Designing a small helical binder for a TIR domain-containing protein

The target is a TIR domain-containing protein from unclassified Methanosarcinales, or possibly one domain of it: MNKNLDAKVFAEKLKKLTSKNEVERRFKVFISHNSKDDAIACQLRNLLVVIPEMDVILDVCSFEVGEPLPERIVGDIKGCDCFVVFLTKNAEKSGWVNQEIGVAINADIKIIPIVEEGVCLALLEGRKYISLECGEAILDAFRTICDYHTKYENEW

The starting design is a 66-residue minibinder with three helices: SARKAEMARLRGRVRDYFRLAQAVKDTDGNLAYRDARRAQRLVDRLADLAQDDEDWDAINRLIRSL

Folding the sequences together gives this model.
Amino acid sequence: MNKNLDAKVFAEKLKKLTSKNEVERRFKVFISHNSKDDAIACQLRNLLVVIPEMDVILDVCSFEVGEPLPERIVGDIKGCDCFVVFLTKNAEKSGWVNQEIGVAINADIKIIPIVEEGVCLALLEGRKYISLECGEAILDAFRTICDYHTKYENEW
Amino acid sequence: SARKAEMARLRGRVRDYFRLAQAVKDTDGNLAYRDARRAQRLVDRLADLAQDDEDWDAINRLIRSL
């Protein structure tokens, strides 16, 4: 298999798109979770907010089935660099987390699923995920986000 | 094939994000940066999906055309 990607050419073209301004760029993480999972989602948020230049949006899913996501929430997902979702049995039952996942997929956002055993992956079928039952699931998620953030800073 | 169709879709999205970033790079640097990051992520995904010379040729032709 030929892996001779013109990566250097692409990197140079990308740099020209972003080289002109000193506008502070913040790395934005959107965390999607059901209200019953607030404690564990807050643990991850609390680790992340220690990192300079990182903005965390913690979204508690409060809408019932059949209602569209508010434009503000859609905008927040589309504007983030990384979309983290707690796919628990609580989230599966609420239904609305799948609407947020759909927005993230359509906007080509980096998705990091944290998945409880036995939960249907639905739109995320076939993707790598972090098992919630792993004893270090929150630390694994934190590390994954930090690795992506470091790649973000080093390439841009 | 489903893989080749997905790759074609992703190549179109790369072009769209790159053009969007170009259009705003002098007026909204944060938006340009965001769209450029999305373009890069999709090129990485295309490289992960690539299996044969036709795939690589299509990706590299896209890159050179941007």
């Amino acid at each position: 298999m030929n892996k001779n990607l013109d990566a250097k050419v692409f990197a140079e073209k990308l740099k020209k798109l972003t080289s002109k301004n000193e506008v502070e760029r913040r790395f934005k993480v959107f965390i999607s979770h059901n209200s019953k999972d607030d404690a564990i989602a807050c643990q991850l948020r609390n680790l992340l907010v220690v990192i300079p230049e990182m903005d965390v949006i913690l979204d508690v899913c409060s809408f019932e089935v059949g209602e569209p996501l508010p434009e503000r929430i859609v905008g927040d997902i589309k504007g983030c660099d990384c979309f983290v979702v707690f796919l628990t049995k609580n989230a599966e039952k609420s239904g609305w987390v799948n609407q947020e996942i759909g927005v993230a997929i359509n906007a080509d956002i980096k998705i990091i699923p944290i998945v409880e055993e036995g939960v249907c992956l639905a739109l995320l079928e076939g993707r790598k995920y972090i098992s919630l039952e792993c004893g270090e699931a929150i630390l694994d998620a934190f590390r994954t986000i930090c690795d992506y953030h470091t790649k973000y800073e080093n390439e841009w | 094939s489903a893989r080749k169709a997905e790759m074609a879709r992703l190549r179109g999205r790369v072009r769209d994000y790159f053009r969007l970033a170009q259009a705003v790079k002098d007026t909204d640097g944060n938006l340009a940066y965001r769209d450029a990051r999305r373009a890069q992520r999709l090129v990485d995904r295309l490289a992960d999906l690539a299996q044969d010379d036709e795939d690589w040729d299509a990706i590299n032709r896209l890159i050179r055309s941007l």

The site includes a helical stretch of the target bearing hydrophobic Phe10, Leu14 and Leu17, the aromatics Tyr152 and Trp156, and charged residues such as Asp6, Asp108 and Lys151. The binder's first helix reaches Leu17 and Asp108, its second runs across the site, and its third meets the target's amino-terminal region. All structures and binding effects here are computed, and confirming them would take experiments. Each design makes replacements in the baseline, the best binder so far.

The first design makes Arg64→Tyr in helix 3, where the arginine forms a salt bridge with target Asp6 and a backbone hydrogen bond to Lys13. The replacement is predicted to be neutral and is not kept. Tyrosine hydrogen-bonds to target Asp6 and rests against it and Val9, perhaps offsetting the lost charge pair and some packing lost nearby.

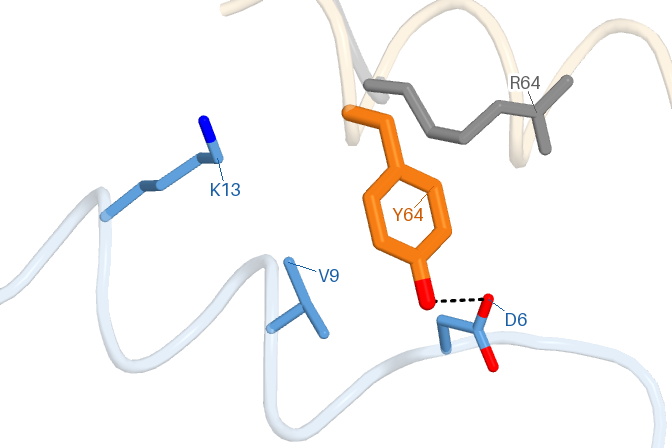
Arg64→Tyr is shown with the old side chain in gray, the new one in orange, and target Asp6, Val9 and Lys13 in blue. Dashes in these pictures mark polar contacts in a single prediction; the text goes by what most predictions agree on, which may be fewer bonds.

Next come Asp53→Phe, Ile63→Val and Leu66→Met, in helix 3 and the tail. Asp53 has no steady partner, while Ile63 touches target Asp6, Val9 and Phe10, and Leu66 also meets Phe10. The design ranks lower. Its placement on the target is uncertain, though a poorer fit around Phe10 is plausible.

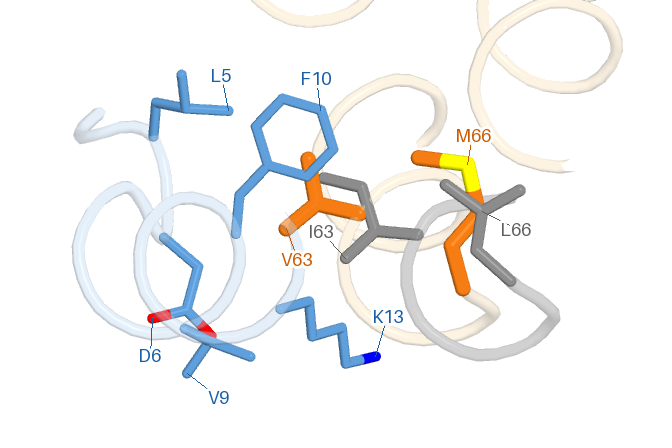
Ile63→Val and Leu66→Met appear with target Leu5, Asp6, Val9, Phe10 and Lys13.

Another design combines Phe18→Gln, Ala39→Arg and Asp52→Tyr. Phe18, on helix 1, lies against target Phe10, Lys13, Leu14 and Leu17; Ala39 grazes Phe10, and the loop residue Asp52 makes no lasting contact. This scores far below the baseline, with no reliable binding geometry. Putting polar and charged groups against a hydrophobic patch may be responsible.

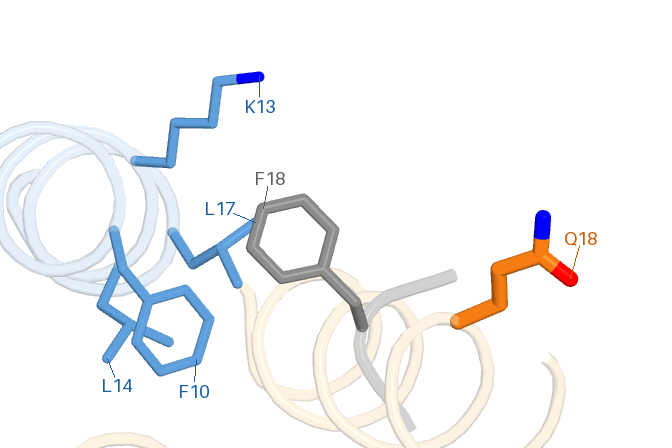
Phe18→Gln is overlaid on the baseline's pose beside target Phe10, Lys13, Leu14 and Leu17.

Phe18→Tyr adds a hydroxyl to that same ring, together with Arg37→Gln and Ser65→Thr. Arg37 leans on target Tyr152 and Trp156, and Ser65 just reaches Lys13. The combination is predicted to be deleterious. Glutamine might cover the aromatics less well than arginine, but the complex is too uncertain to assign a cause.

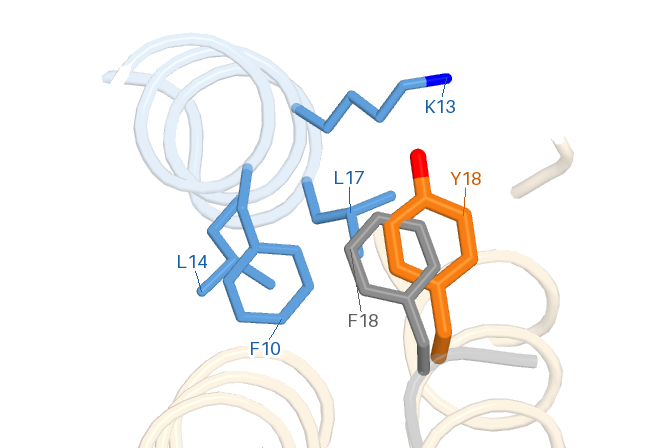
Phe18→Tyr is drawn with target Phe10, Lys13, Leu14 and Leu17.

Tyr33→Arg changes a helix 2 residue nestled against target Thr18, Arg25 and Trp156. The modelled interface deteriorates. New contacts cannot be trusted, but losing a flat packing surface and bringing positive charge near target Arg25 could both hurt.

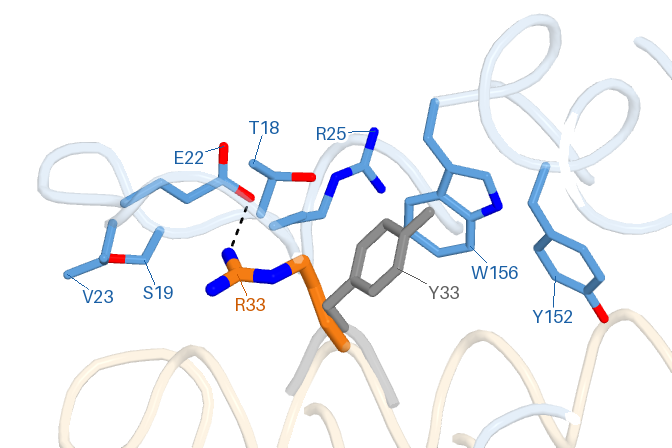
Tyr33→Arg is shown among target residues including Thr18, Arg25 and Trp156.

Gln51→Glu, Asn60→Thr and Leu66→Glu are tried together. Gln51, in a loop, has no stable contact; Asn60 hydrogen-bonds to the target backbone at Asn4 and Asp6, and Leu66 touches Phe10. The result ranks lower and has no well-defined placement. Threonine may not reach those backbone groups, and glutamate is a poor partner for a phenyl ring.

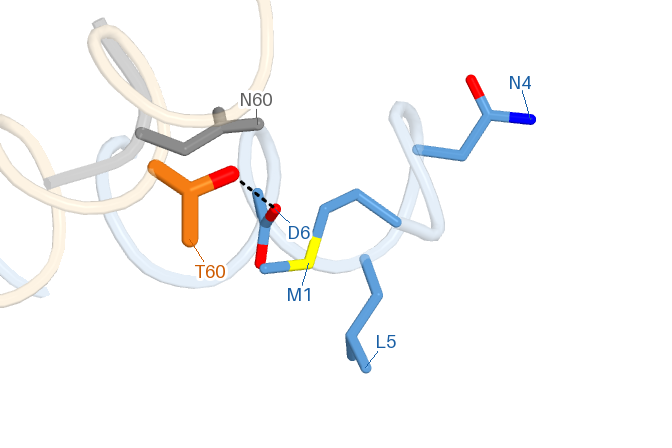
Asn60→Thr appears beside target Met1, Asn4, Leu5 and Asp6.

Ala39→Ile enlarges the helix 2 residue that grazes target Phe10. It scores below the baseline. The geometry is unresolved, but there may be too little room for a larger side chain, which would also fit the earlier design carrying arginine here.

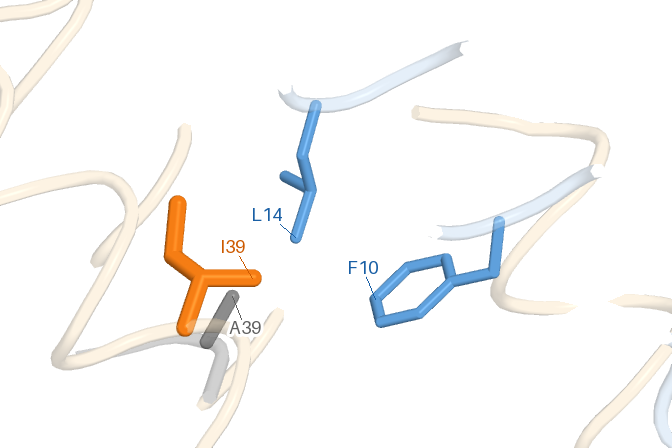
Ala39→Ile is drawn with target Phe10 and Leu14.

Asn30→Trp alters the start of helix 2, where asparagine contacts Val23 in a target loop. The replacement is predicted to be deleterious. No dependable arrangement emerges; the bulky indole may be hard to accommodate against this largely polar loop.

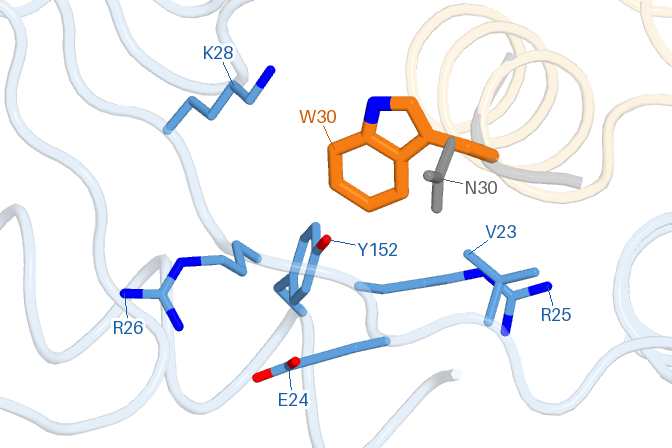
Asn30→Trp is overlaid on the baseline's pose near target Val23, Glu24, Arg25 and Arg26.

Ala32→Val, Ala39→Pro and Leu42→Ala all fall in helix 2. Ala32 brushes target Leu17 and Thr18, Ala39 skims Phe10, and Leu42 rests on Asp108. The design ranks lower, with its position in doubt. Proline tends to disrupt helices, making it a suspect, although its effect is not isolated.

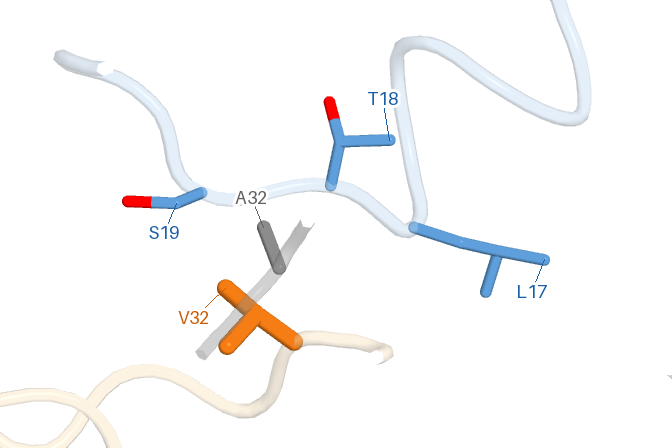
Ala32→Val is shown with target Leu17, Thr18 and Ser19.

Ser65→Thr is now made alone, at the end of helix 3 where serine lightly contacts target Lys13. It scores about level with the baseline and is not adopted. Threonine keeps that glancing contact, while binder Phe18 loses touch with target Phe10. This suggests that the earlier decline involving Thr65 owed more to its companion replacements.

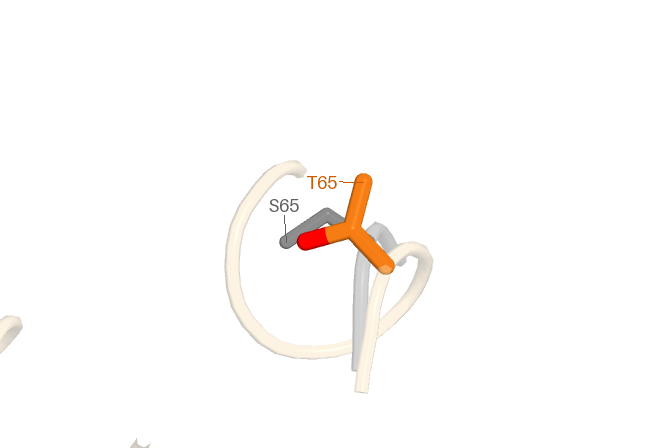
Ser65→Thr is shown with no target residue close enough to draw.

The next design carries Tyr17→Glu, Val43→Ala and Asn60→His. Tyr17 lies against and hydrogen-bonds to target Asp108, Val43 meets Phe10, and Asn60 bonds to the Asn4 and Asp6 backbone. The modelled interface deteriorates, leaving no trustworthy contacts to inspect. Repulsion between the glutamate and target Asp108 is one possible cause, alongside lost packing and hydrogen bonds.

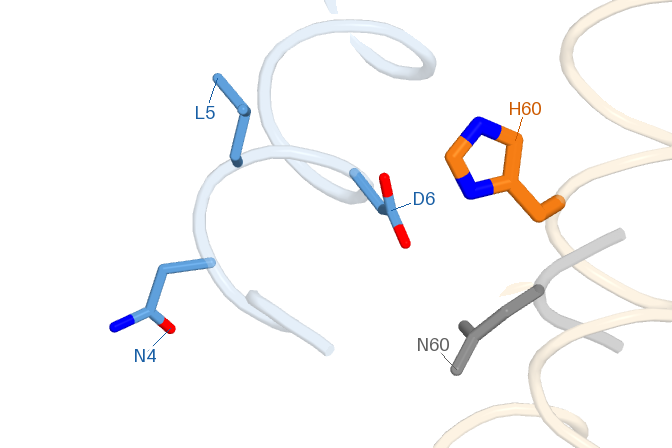
Asn60→His appears with target Asn4, Leu5 and Asp6.

Ile59→Tyr replaces a helix 3 residue in marginal contact with target Leu5. It ranks lower. The placement is uncertain, and the contacts do not explain the result.

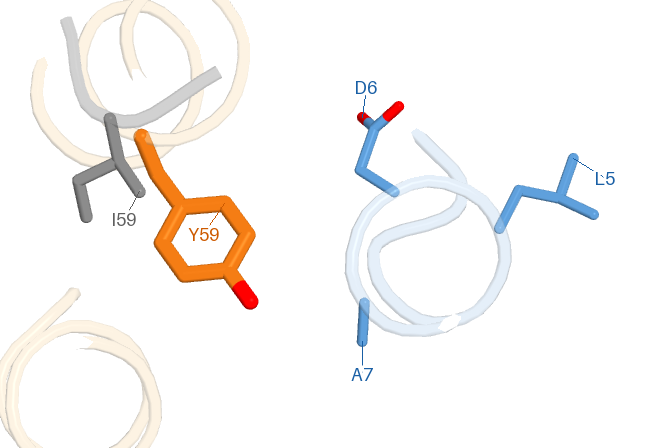
Ile59→Tyr is drawn beside target Leu5, Asp6 and Ala7.

Phe18→Tyr, Asp35→Tyr and Arg64→Tyr are combined, still on the starting sequence. Phe18 faces the target's hydrophobic helix, Asp35 on helix 2 has no steady partner, and Arg64 pairs with target Asp6. This design scores far above the baseline and takes its place, carrying all three replacements forward.

Tyr18 contacts target Lys13, Leu14 and Leu17, Tyr64 again engages Asp6 and Val9, and Tyr35 makes no regular contact. Binder Asn30 and Arg34 gain hydrogen bonds to the target backbone at Arg26 and Gly79, respectively, although Arg34 also nears the like-charged Lys28, and binder Arg37 and Ile63 lose some contacts. Helix 2 may sit differently. Tyr64 is neutral alone and Tyr18 also occurs in a lower-ranked design, so the credit belongs to the combination.

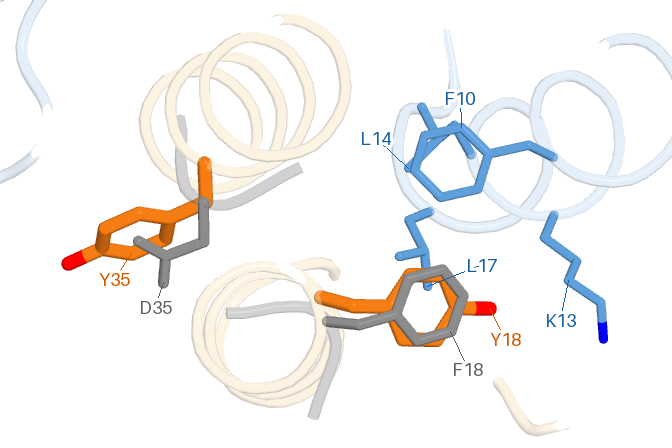
Phe18→Tyr and Asp35→Tyr are shown with target Phe10, Lys13, Leu14 and Leu17.

Ala23→Arg changes a helix 1 position without a steady target contact. It is predicted to be beneficial and joins the baseline. The arginine finds no lasting partner either, and binder Arg34 loses its bond to target Gly79. Contacts do not account for the gain; an effect on overall charge or on the binder's own fold is conceivable.

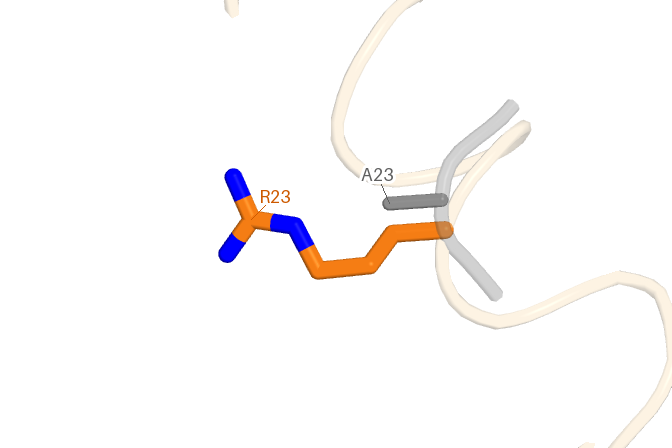
Ala23→Arg is shown with no target residue near enough to include.

Gly29→Lys, Arg41→Glu and Ile59→Leu follow. The Gly29 backbone hydrogen-bonds to target Asn21; Arg41, on helix 2, bonds to the Asp108 backbone and lies along Lys110 and Tyr148; Ile59 brushes Leu5. The design ranks far lower. Lys29 only skims target Glu22 and Glu41 retains just Tyr148, though Leu59 sits more snugly against Leu5. Binder Arg37 also loses its salt bridge to target Asp81, and Arg38 its bond to Ala107, suggesting that a disturbed polar network outweighs the added packing.

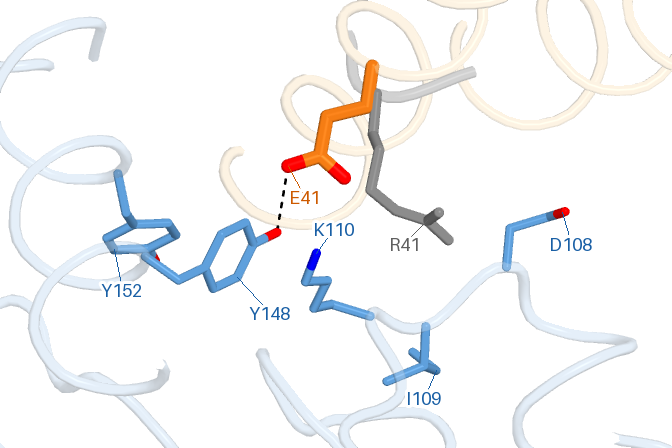
Arg41→Glu appears with target Asp108, Ile109, Lys110, Tyr148 and Tyr152.

Arg13→Trp, Ala36→Val and Trp56→Asp alter each helix in turn. Arg13 pairs with target Asp108 and bonds to the Asn106 backbone, Ala36 meets Trp156, and Trp56 covers Asn2, Asn4 and Leu5. The set is predicted to be strongly deleterious. No credible geometry results, but losing both a salt bridge and a broad packing surface is a reasonable explanation.

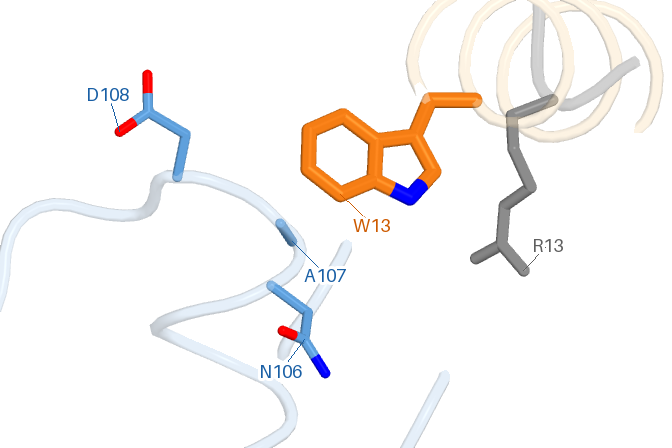
Arg13→Trp is drawn with target Asn106, Ala107 and Asp108.

Val43→Ala, on its own, shortens a helix 2 side chain touching target Leu5 and Phe10. The modelled interface deteriorates sharply. Alanine still meets Phe10 but no longer Leu5; binder Asp44 loses its salt bridge to target Lys151, and Leu66 its backbone bond to Lys13. Binder Asn30 and Arg38 gain contacts without compensating. Valine probably fills a hydrophobic space that helps seat the helix.

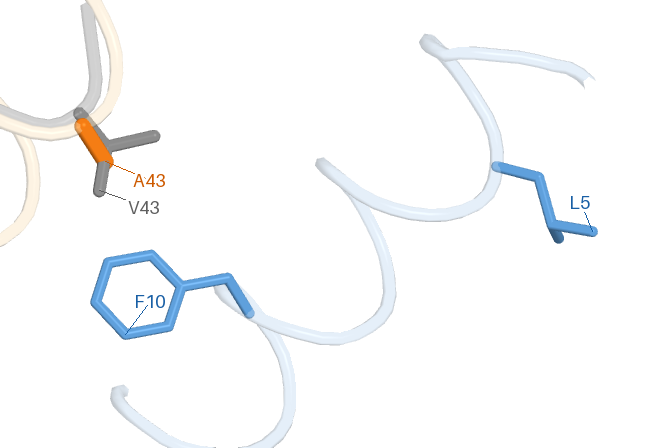
Val43→Ala is shown beside target Leu5 and Phe10.

Another design makes Tyr18→Phe, Asn30→Asp and Gln40→His. Tyr18 contacts target Lys13, Leu14 and Leu17; Asn30 bonds to the Arg26 backbone; Gln40 sits among Phe10, Leu14, Tyr152 and Trp156, hydrogen-bonding to the tryptophan. It scores far below the baseline. Phe18 keeps the same partners, but Asp30 loses the backbone bond, and His40 keeps its hydrogen bond while losing packing against target Trp156. Aspartate's side chain cannot donate a hydrogen bond as asparagine's does, which may contribute, though the effects are not separated.

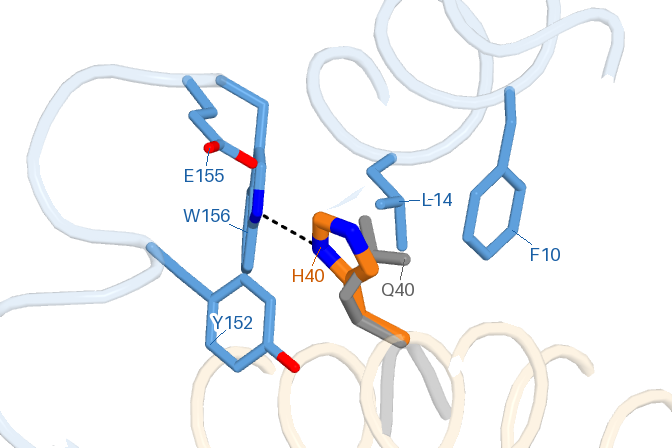
Gln40→His appears with target Phe10, Leu14, Tyr152, Glu155 and Trp156.

The best design carries Phe18→Tyr, Ala23→Arg, Asp35→Tyr and Arg64→Tyr, ranks far above the start, and has a confidently predicted interface: SARKAEMARLRGRVRDYYRLAQRVKDTDGNLAYRYARRAQRLVDRLADLAQDDEDWDAINRLIYSL

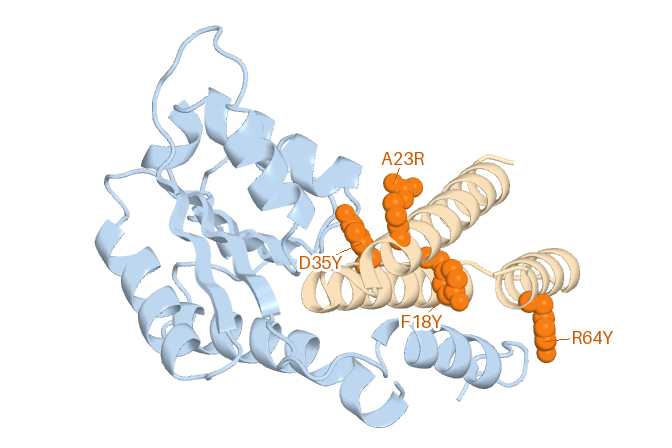
The whole complex shows the target in pale blue and the binder in pale orange, with side chains that differ from the start as orange spheres.

The predictions favor a binder that covers the target's hydrophobic surface from Leu5 to Leu17, using an aromatic at binder position 18, Trp56, and aliphatic Val43, Ile63 and Leu66. Around target Trp156, they favor the binder's aromatic Tyr33, with small Ala36 and the amide of Gln40 alongside. Single replacements support Tyr33 and Val43 directly; the others rest on contacts and combined changes.

On the polar side, the favored model has binder Arg13 and Tyr17 engaging target Asp108, Arg37 pairing with target Asp81, and Asp44 with target Lys151. Binder Asn30, Arg38, Arg41 and Asn60 supply hydrogen bonds to the target backbone. Arg23 and the added tyrosines, taken as a group, are also favored, even though Arg23 and Tyr35 have no steady target contact. The predictions argue against bulky replacements at binder positions 30, 39 and 59, arginine at 33 and alanine at 43, and, more tentatively, against new acidic groups near target Asp108 or charges on the hydrophobic patch.